Side-chain replacements in a nanobody against a TACK group aspartyl protease

A phenylalanine on a helix, one turn from a glutamate, is the most distinctive residue of this site on an aspartyl protease from the TACK group of archaea. Nearby strands add methionine, valine, tyrosine and proline to the surface facing the nanobody. All structures and outcomes here are computed, and none has been checked by experiment.

Target sequence: MGHVYASVKFANPRDIEEGRREKMVEERALVDTGATFTTVPRSLAKKLALPIMGKVTVRTASGEEALDQSYAYTEASGKSTVAPMLVSDKMDKTLLGVFTLEALGLTVDISTGKLKEAEILLL

Starting nanobody: QLQLVESGGGLVQAGGSLRLSCTASGSVDSSGWFRQGPGKEREFVAYIEVRSGTTYYADSVKGRFTISRDNAKNTLYLQMNSLKSEDTAVYYCAAFVGGDLPRLVWGKGTRVTVSS

Predicted structure:
């Protein structure tokens, strides 16, 4: 059973605004098109000093959990944006979710297991 | 710079409906609604991605709330039906902007009170 991984760079948007691109952190993120939001470990959020913008309640097998929501400059495959994300105390891996993919204009190329530009909708 | 102005909040009876609006003074990449109830932390309500039109909802409002956007008016809407007392909150519009100055911008909020 194969998984799709992508190289993604994250930063505090303030660091990018102030020209401190060396503070970006590169992650090998698991692409999860079944997840709405990108989820990062608390350690990464602390390393980047990401601000907390609110809570999101998620359902798990063991019940409901309220997770911190943050946001970050996110860069992948030559595309960049600022997107919301969840902060996990339990996970040690980064999940790349659908909202971030769509905000970057990217989708998964099933045949290669890599990210590609999404088709532009003209509706 | 970018300004977000919410309107449409007010007092409504449980089971009722209310429509919130948020007008942006410039282009945004995605936008959504958050809310903060009395004594609670701010929480996600709904998002819409401007390019694709794809929508996302918190589980607590799914099926009752509808987010939509009028691109010509640069206006975001939240239609709230079947309101409950737990929906009482200040509702905030939020917008994500990329480019040279990537940022999150918040509106000032509009108060919604649901009475029994």
């Amino acid at each position: 059973m194969g998984h799709v991984y992508a190289s993604v760079k994250f930063a505090n948007p303030r660091d990018i605004e102030e020209g401190r691109r060396e503070k970006m952190v590169e992650e090998r993120a698991l692409v999860d098109t079944g997840a709405t939001f990108t989820t990062v470990p608390r350690s990464l959020a602390k390393k980047l000093a990401l601000p907390i913008m609110g809570k999101v309640t998620v359902r798990t097998a063991s019940g409901e959990e309220a997770l911190d929501q943050s946001y970050a400059y996110t860069e992948a495959s030559g595309k960049s944006t600022v997107a919301p994300m969840l902060v996990s105390d339990k996970m040690d891996k980064t999940l790349l979710g659908v909202f971030t993919l769509e905000a970057l204009g990217l989708t998964v190329d099933i045949s290669t297991g890599k990210l590609k530009e999404a088709e532009i909708l003209l509706l | 710079q970018l300004q977000l102005v919410e309107s449409g909040g007010g007092l409504v009876q449980a089971g009722g409906s209310l429509r919130l609006s948020c007008t942006a003074s410039g282009s945004v990449d995605s936008s959504g609604w958050f809310r903060q109830g009395p004594g609670k932390e701010r929480e996600f309500v709904a998002y819409i991605e401007v390019r694709s039109g794809t929508t996302y909802y918190a589980d607590s409002v799914k099926g009752r709330f509808t987010i939509s956007r009028d691109n010509a008016k640069n206006t975001l809407y939240l239609q709230m039906n079947s309101l409950k007392s737990e929906d009482t909150a200040v509702y905030y519009c939020a917008a994500f902007v990329g480019g040279d100055l990537p940022r999150l911008v918040w509106g000032k909020g509009t108060r919604v009170t649901v009475s029994s």

Numbering runs sequentially along each chain, with no antibody scheme. Each variant is made from and compared with the template, meaning the best design so far.

As for F96L, the binder ends up with far worse predicted binding. Binder Phe96 lies against target Val82, Ala83 and Pro84, whereas the leucine variant cannot be placed reliably. Leucine is hydrophobic too, but may be too small to cover that patch.

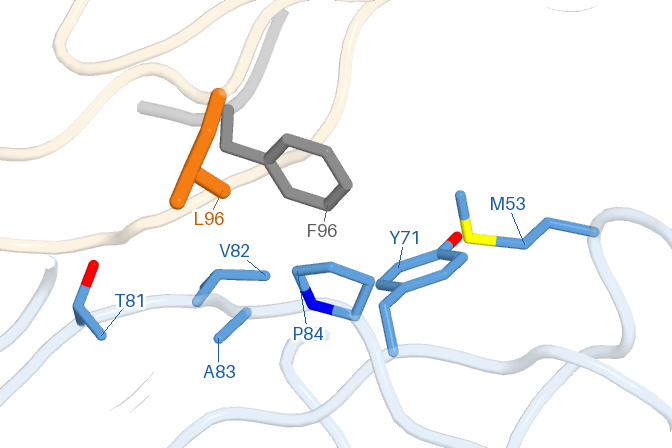
F96L laid onto the template's pose near target Val82, Ala83 and Pro84, with the old side chain gray, the new one orange and target residues blue. These views use one predicted model apiece and draw its polar contacts as dashes; the text counts only contacts that most of the models share.

With Y47R in place, the binder is expected to bind far worse. Binder Tyr47 touches target Phe37, Pro84 and Phe99, and arginine yields no trustworthy arrangement of the complex. A charge is probably costly among these nonpolar rings.

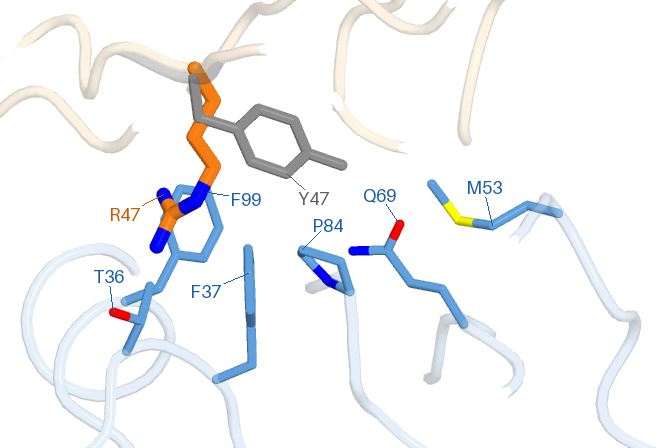
Y47R laid onto the template's pose near target Phe37, Pro84 and Phe99.

The T54S variant is predicted to bind more strongly than the template. Binder Thr54 both presses against target Glu102 and hydrogen-bonds to it, while serine keeps only the bond. Dropping the methyl group may relieve crowding beside the carboxylate. T54S is carried forward.

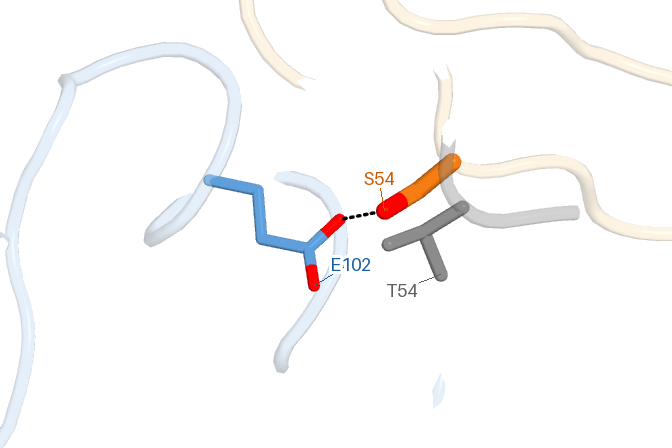
T54S beside target Glu102.

Here's my read on F96P: a large predicted loss in affinity. In this template, binder Phe96 meets target Met53, Val82 and Pro84. Proline gives no dependable pose, plausibly because it lacks the ring's reach and constrains the backbone.

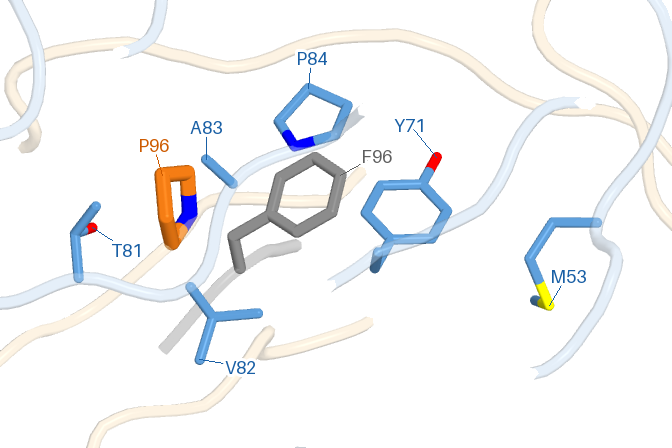
F96P with target Met53, Val82 and Pro84.

The binder carrying Y56W falls far short of the template in modelled binding. Binder Tyr56 rests on target Thr36 and Phe99 and hydrogen-bonds to Glu102. Tryptophan keeps Thr36 but trades the other two for target Phe37 and Val56. Binder Phe44 also loses target Phe37, and binder Glu49 loses target Ala103, suggesting that the larger ring fits only by disturbing its surroundings.

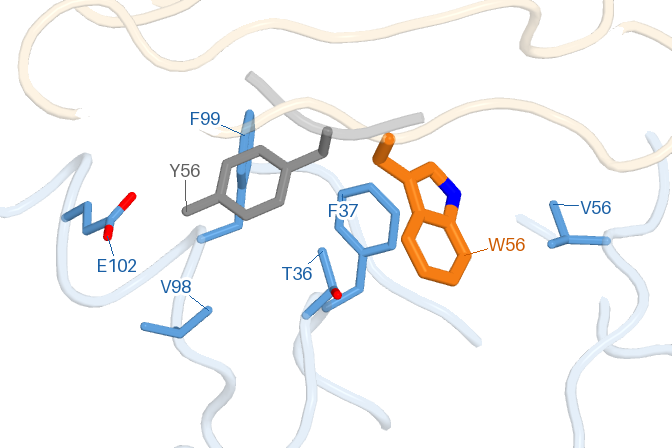
Y56W among target Thr36, Phe37, Val56, Phe99 and Glu102.

As for L101D, predicted binding ends up worse. Binder Leu101 only grazes target Glu17, and aspartate makes no lasting contact. Placing a negative charge near that glutamate may cost more than losing so light a touch.

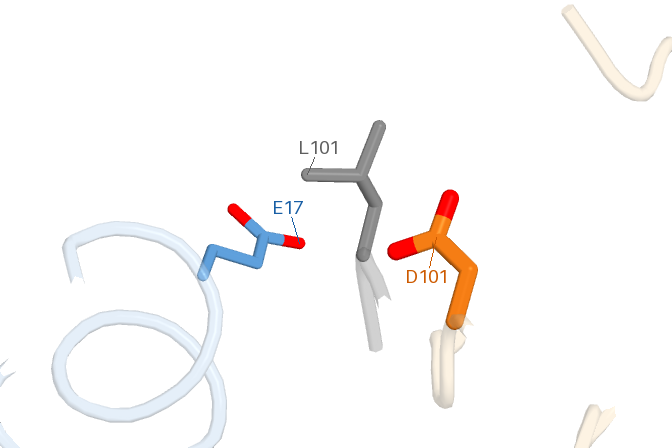
L101D near target Glu17.

With S31M in place, the binder is expected to bind better. Neither serine nor methionine holds a contact with the target, so direct contacts don't explain the gain. Elsewhere, binder Glu41 gains a salt bridge to target Lys55, binder Tyr47 reaches target Gln69, and binder Pro102 meets target Pro13, so the effect may be indirect. S31M joins T54S in the template.

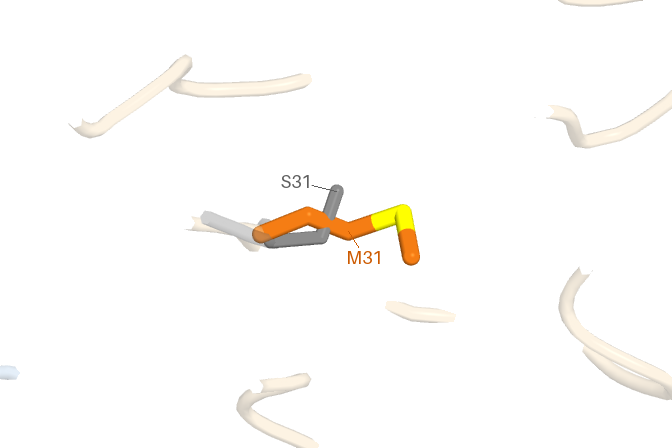
S31M, with no target residue close enough to draw.

The F96Y variant is computed to bind far more weakly than the template. Binder Phe96 sits against target Met53, Val82 and Pro84, but adding just a hydroxyl leaves no convincing pose. I infer that the patch has either no room or no polar partner for it.

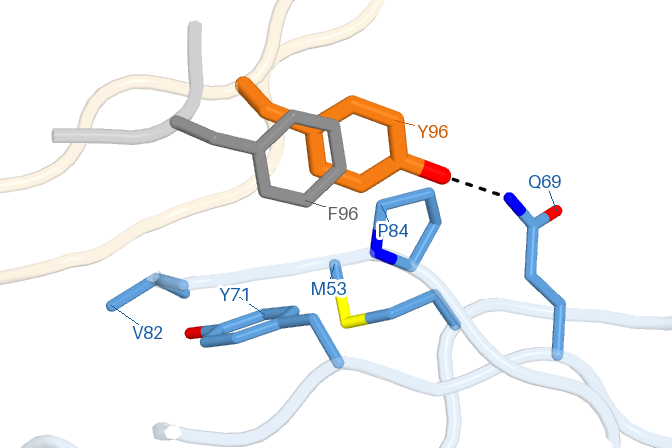
F96Y with target Met53, Gln69, Tyr71, Val82 and Pro84.

My read on S52T is a large loss in predicted affinity. Binder Ser52 hardly reaches target Glu102, while threonine hydrogen-bonds to it. However, binder Pro102 loses target Pro13 and Glu17. The new bond may come at the price of a poorer fit elsewhere.

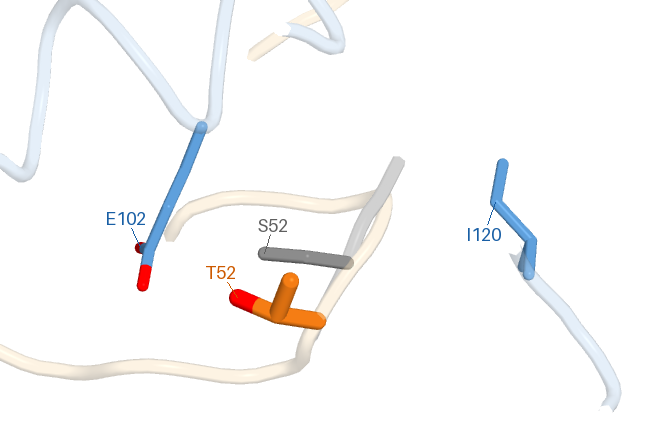
S52T near target Glu102 and Ile120.

Carrying F96I, the binder greatly underperforms the template in modelled binding. The ring's contacts with target Met53, Val82 and Pro84 give way to an uncertain placement. A branched aliphatic side chain seems a poor substitute for a flat aromatic face.

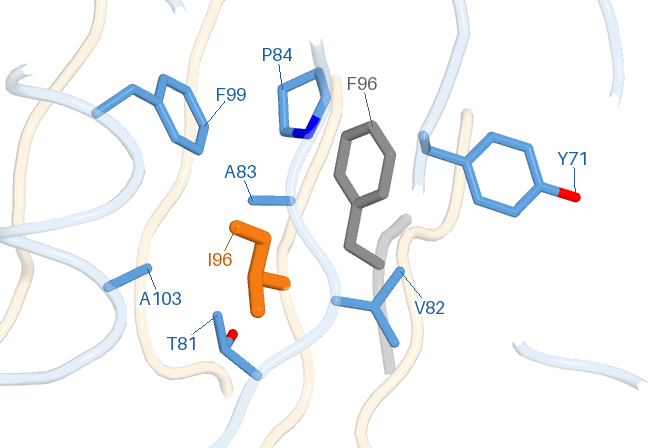
F96I near target Tyr71, Val82, Pro84 and Phe99.

As for F96L, now on the template with S31M+T54S, predicted binding ends up far worse again. With binder Phe96 gone from target Met53, Val82 and Pro84, no reliable pose emerges. The two retained replacements evidently do not make up for the ring.

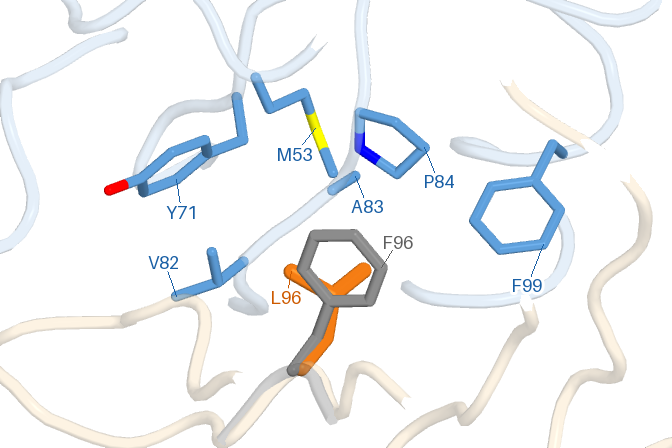
F96L laid onto the template's pose near target Met53, Val82 and Pro84.

With R103I in place, the binder is expected to bind far worse. Binder Arg103 only brushes target Pro13 and Val82, yet the isoleucine variant has no well-defined placement. Such faint contacts don't explain the loss, though arginine might help shape the loop carrying binder Pro102 and Leu104.

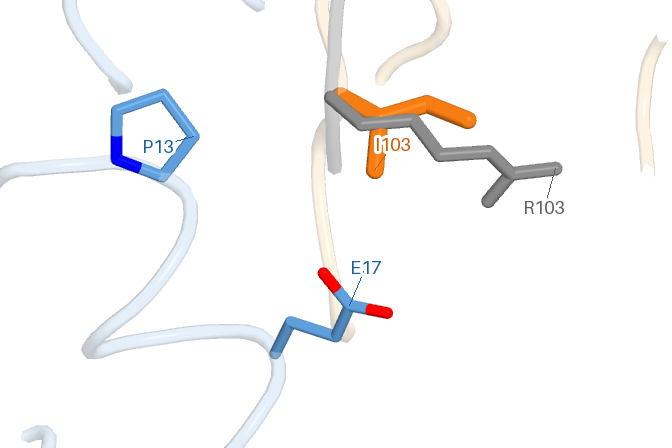
R103I laid onto the template's pose near target Pro13 and Glu17.

The F96E variant is predicted to bind far more weakly than the template. Glutamate gives no credible pose, where phenylalanine covers target Met53, Val82 and Pro84. A carboxylate would have to shed water there for little return, although the uncharged variants suggest that losing phenylalanine is damaging enough.

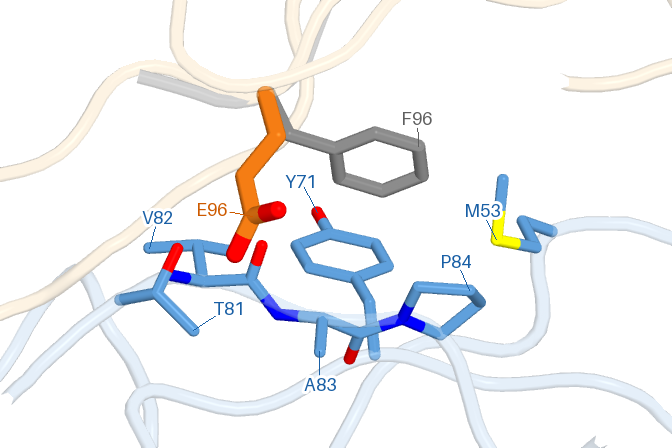
F96E laid onto the template's pose near target Met53, Val82 and Pro84.

Here's my read on E49I: a gain in predicted affinity. Binder Glu49 lies against target Glu102 and Ala103. Isoleucine keeps both and adds target Phe99, although binder Ser30 loses its own contact with that ring. The benefit probably comes from nonpolar packing on the helix and from removing an acid next to an acid. E49I is carried forward.

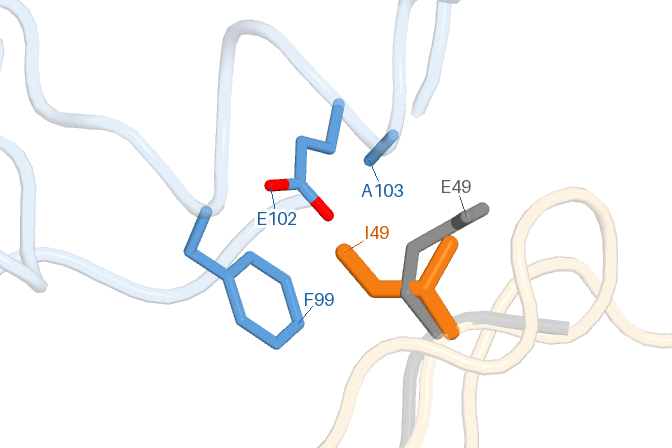
E49I with target Phe99, Glu102 and Ala103.

The binder carrying Y56R underperforms the template in computed binding. Arginine hydrogen-bonds to target Thr36 and lies against it and Val98, but gives up tyrosine's contacts with target Phe99 and Glu102. The pose also shifts. Binder Arg42 and Phe44 lose their backbone hydrogen bonds to target Lys55, with Arg42 pairing with target Thr57 instead. Binder Phe34 moves from target Met53 to Phe37, and binder Ser30 regains target Phe99. The new contacts apparently do not repay the lost ones.

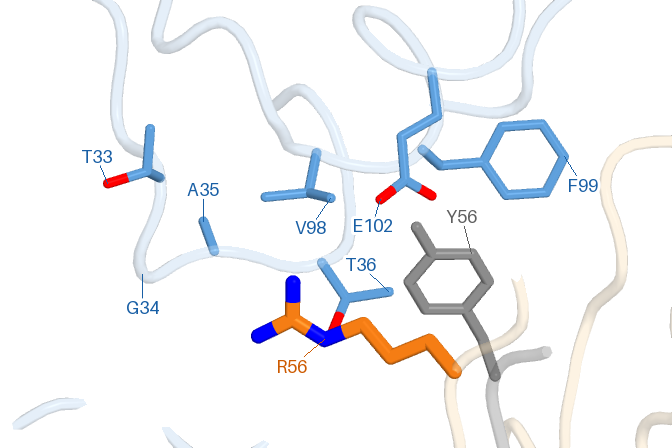
Y56R near target Thr36, Val98, Phe99 and Glu102.

As for Y56F, predicted binding ends up about as good as before, and the template keeps tyrosine. Phenylalanine retains target Thr36 and Phe99, adds Val98 and loses the hydrogen bond to Glu102. The hydroxyl therefore looks dispensable. Tyrosine and phenylalanine share a six-membered ring against target Phe99, a contact that tryptophan and arginine both lose.

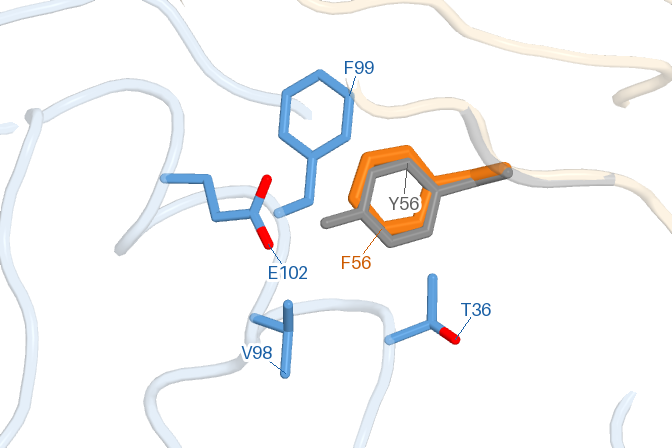
Y56F with target Thr36, Val98, Phe99 and Glu102.

With I49R in place, the binder is expected to bind far worse. Like isoleucine, arginine touches target Phe99, Glu102 and Ala103, and it adds a salt bridge to Glu102. Binder Phe96 gains target Ala83, and binder Pro102 gains target Thr81. Against that, binder Asp29 loses its hydrogen bond to target Thr81, binder Glu41 leaves target Lys55, and binder Arg42 loses its bond to the backbone of target Met53. Since isoleucine beats both charged residues, a compact nonpolar fit seems to matter more here than pairing charges.

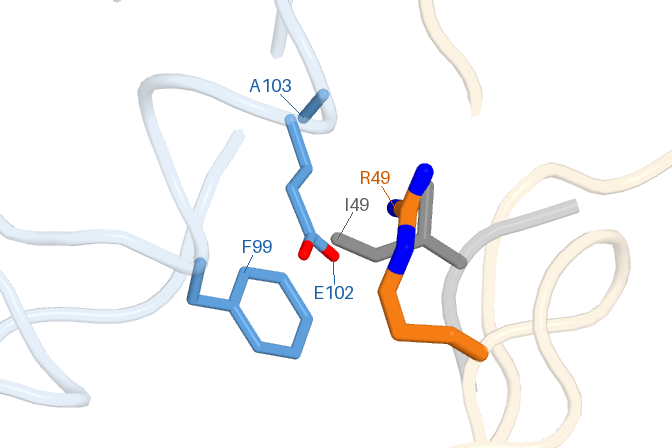
I49R with target Phe99, Glu102 and Ala103.

The best design overall is S31M+E49I+T54S, which has a confidently modelled interface and far better predicted binding than the starting nanobody.

Its sequence: QLQLVESGGGLVQAGGSLRLSCTASGSVDSMGWFRQGPGKEREFVAYIIVRSGSTYYADSVKGRFTISRDNAKNTLYLQMNSLKSEDTAVYYCAAFVGGDLPRLVWGKGTRVTVSS

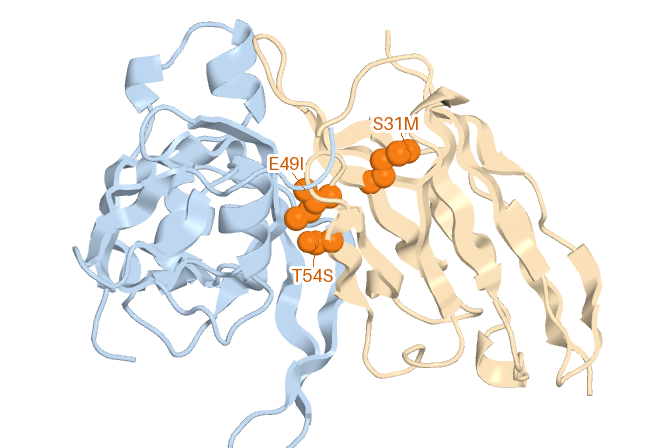
The whole final complex, with the target pale blue, the binder pale orange and the side chains of S31M+E49I+T54S as orange spheres.

For this target, the predictions favor closely fitted aromatic rings. Binder position 96 wants phenylalanine against target Met53, Tyr71, Val82 and Pro84, with even tyrosine faring far worse. Binder Tyr47 spans target Phe37, Pro84 and Phe99, and position 56 takes tyrosine or phenylalanine against target Thr36 and Phe99. Around target Glu102, the favored binder residues are a nonpolar isoleucine at 49 and small hydrogen-bonding serines at 52 and 54.

The predictions also favor binder Met31, Leu101 and Arg103, despite their sparse or absent contacts. The best model keeps the backbone pairing of binder Arg42 and Phe44 with target Lys55, and gathers binder Phe34, Leu104 and Trp106 around target Met53, though no variant tests those positions. On the binder, the things to avoid are charges at 47, 49, 56 and 96, tryptophan at 56, threonine's extra methyl at 52 or 54, and an acid near target Glu17. An added hydrogen bond or salt bridge to target Glu102 is not enough to improve predicted binding when contacts elsewhere give way.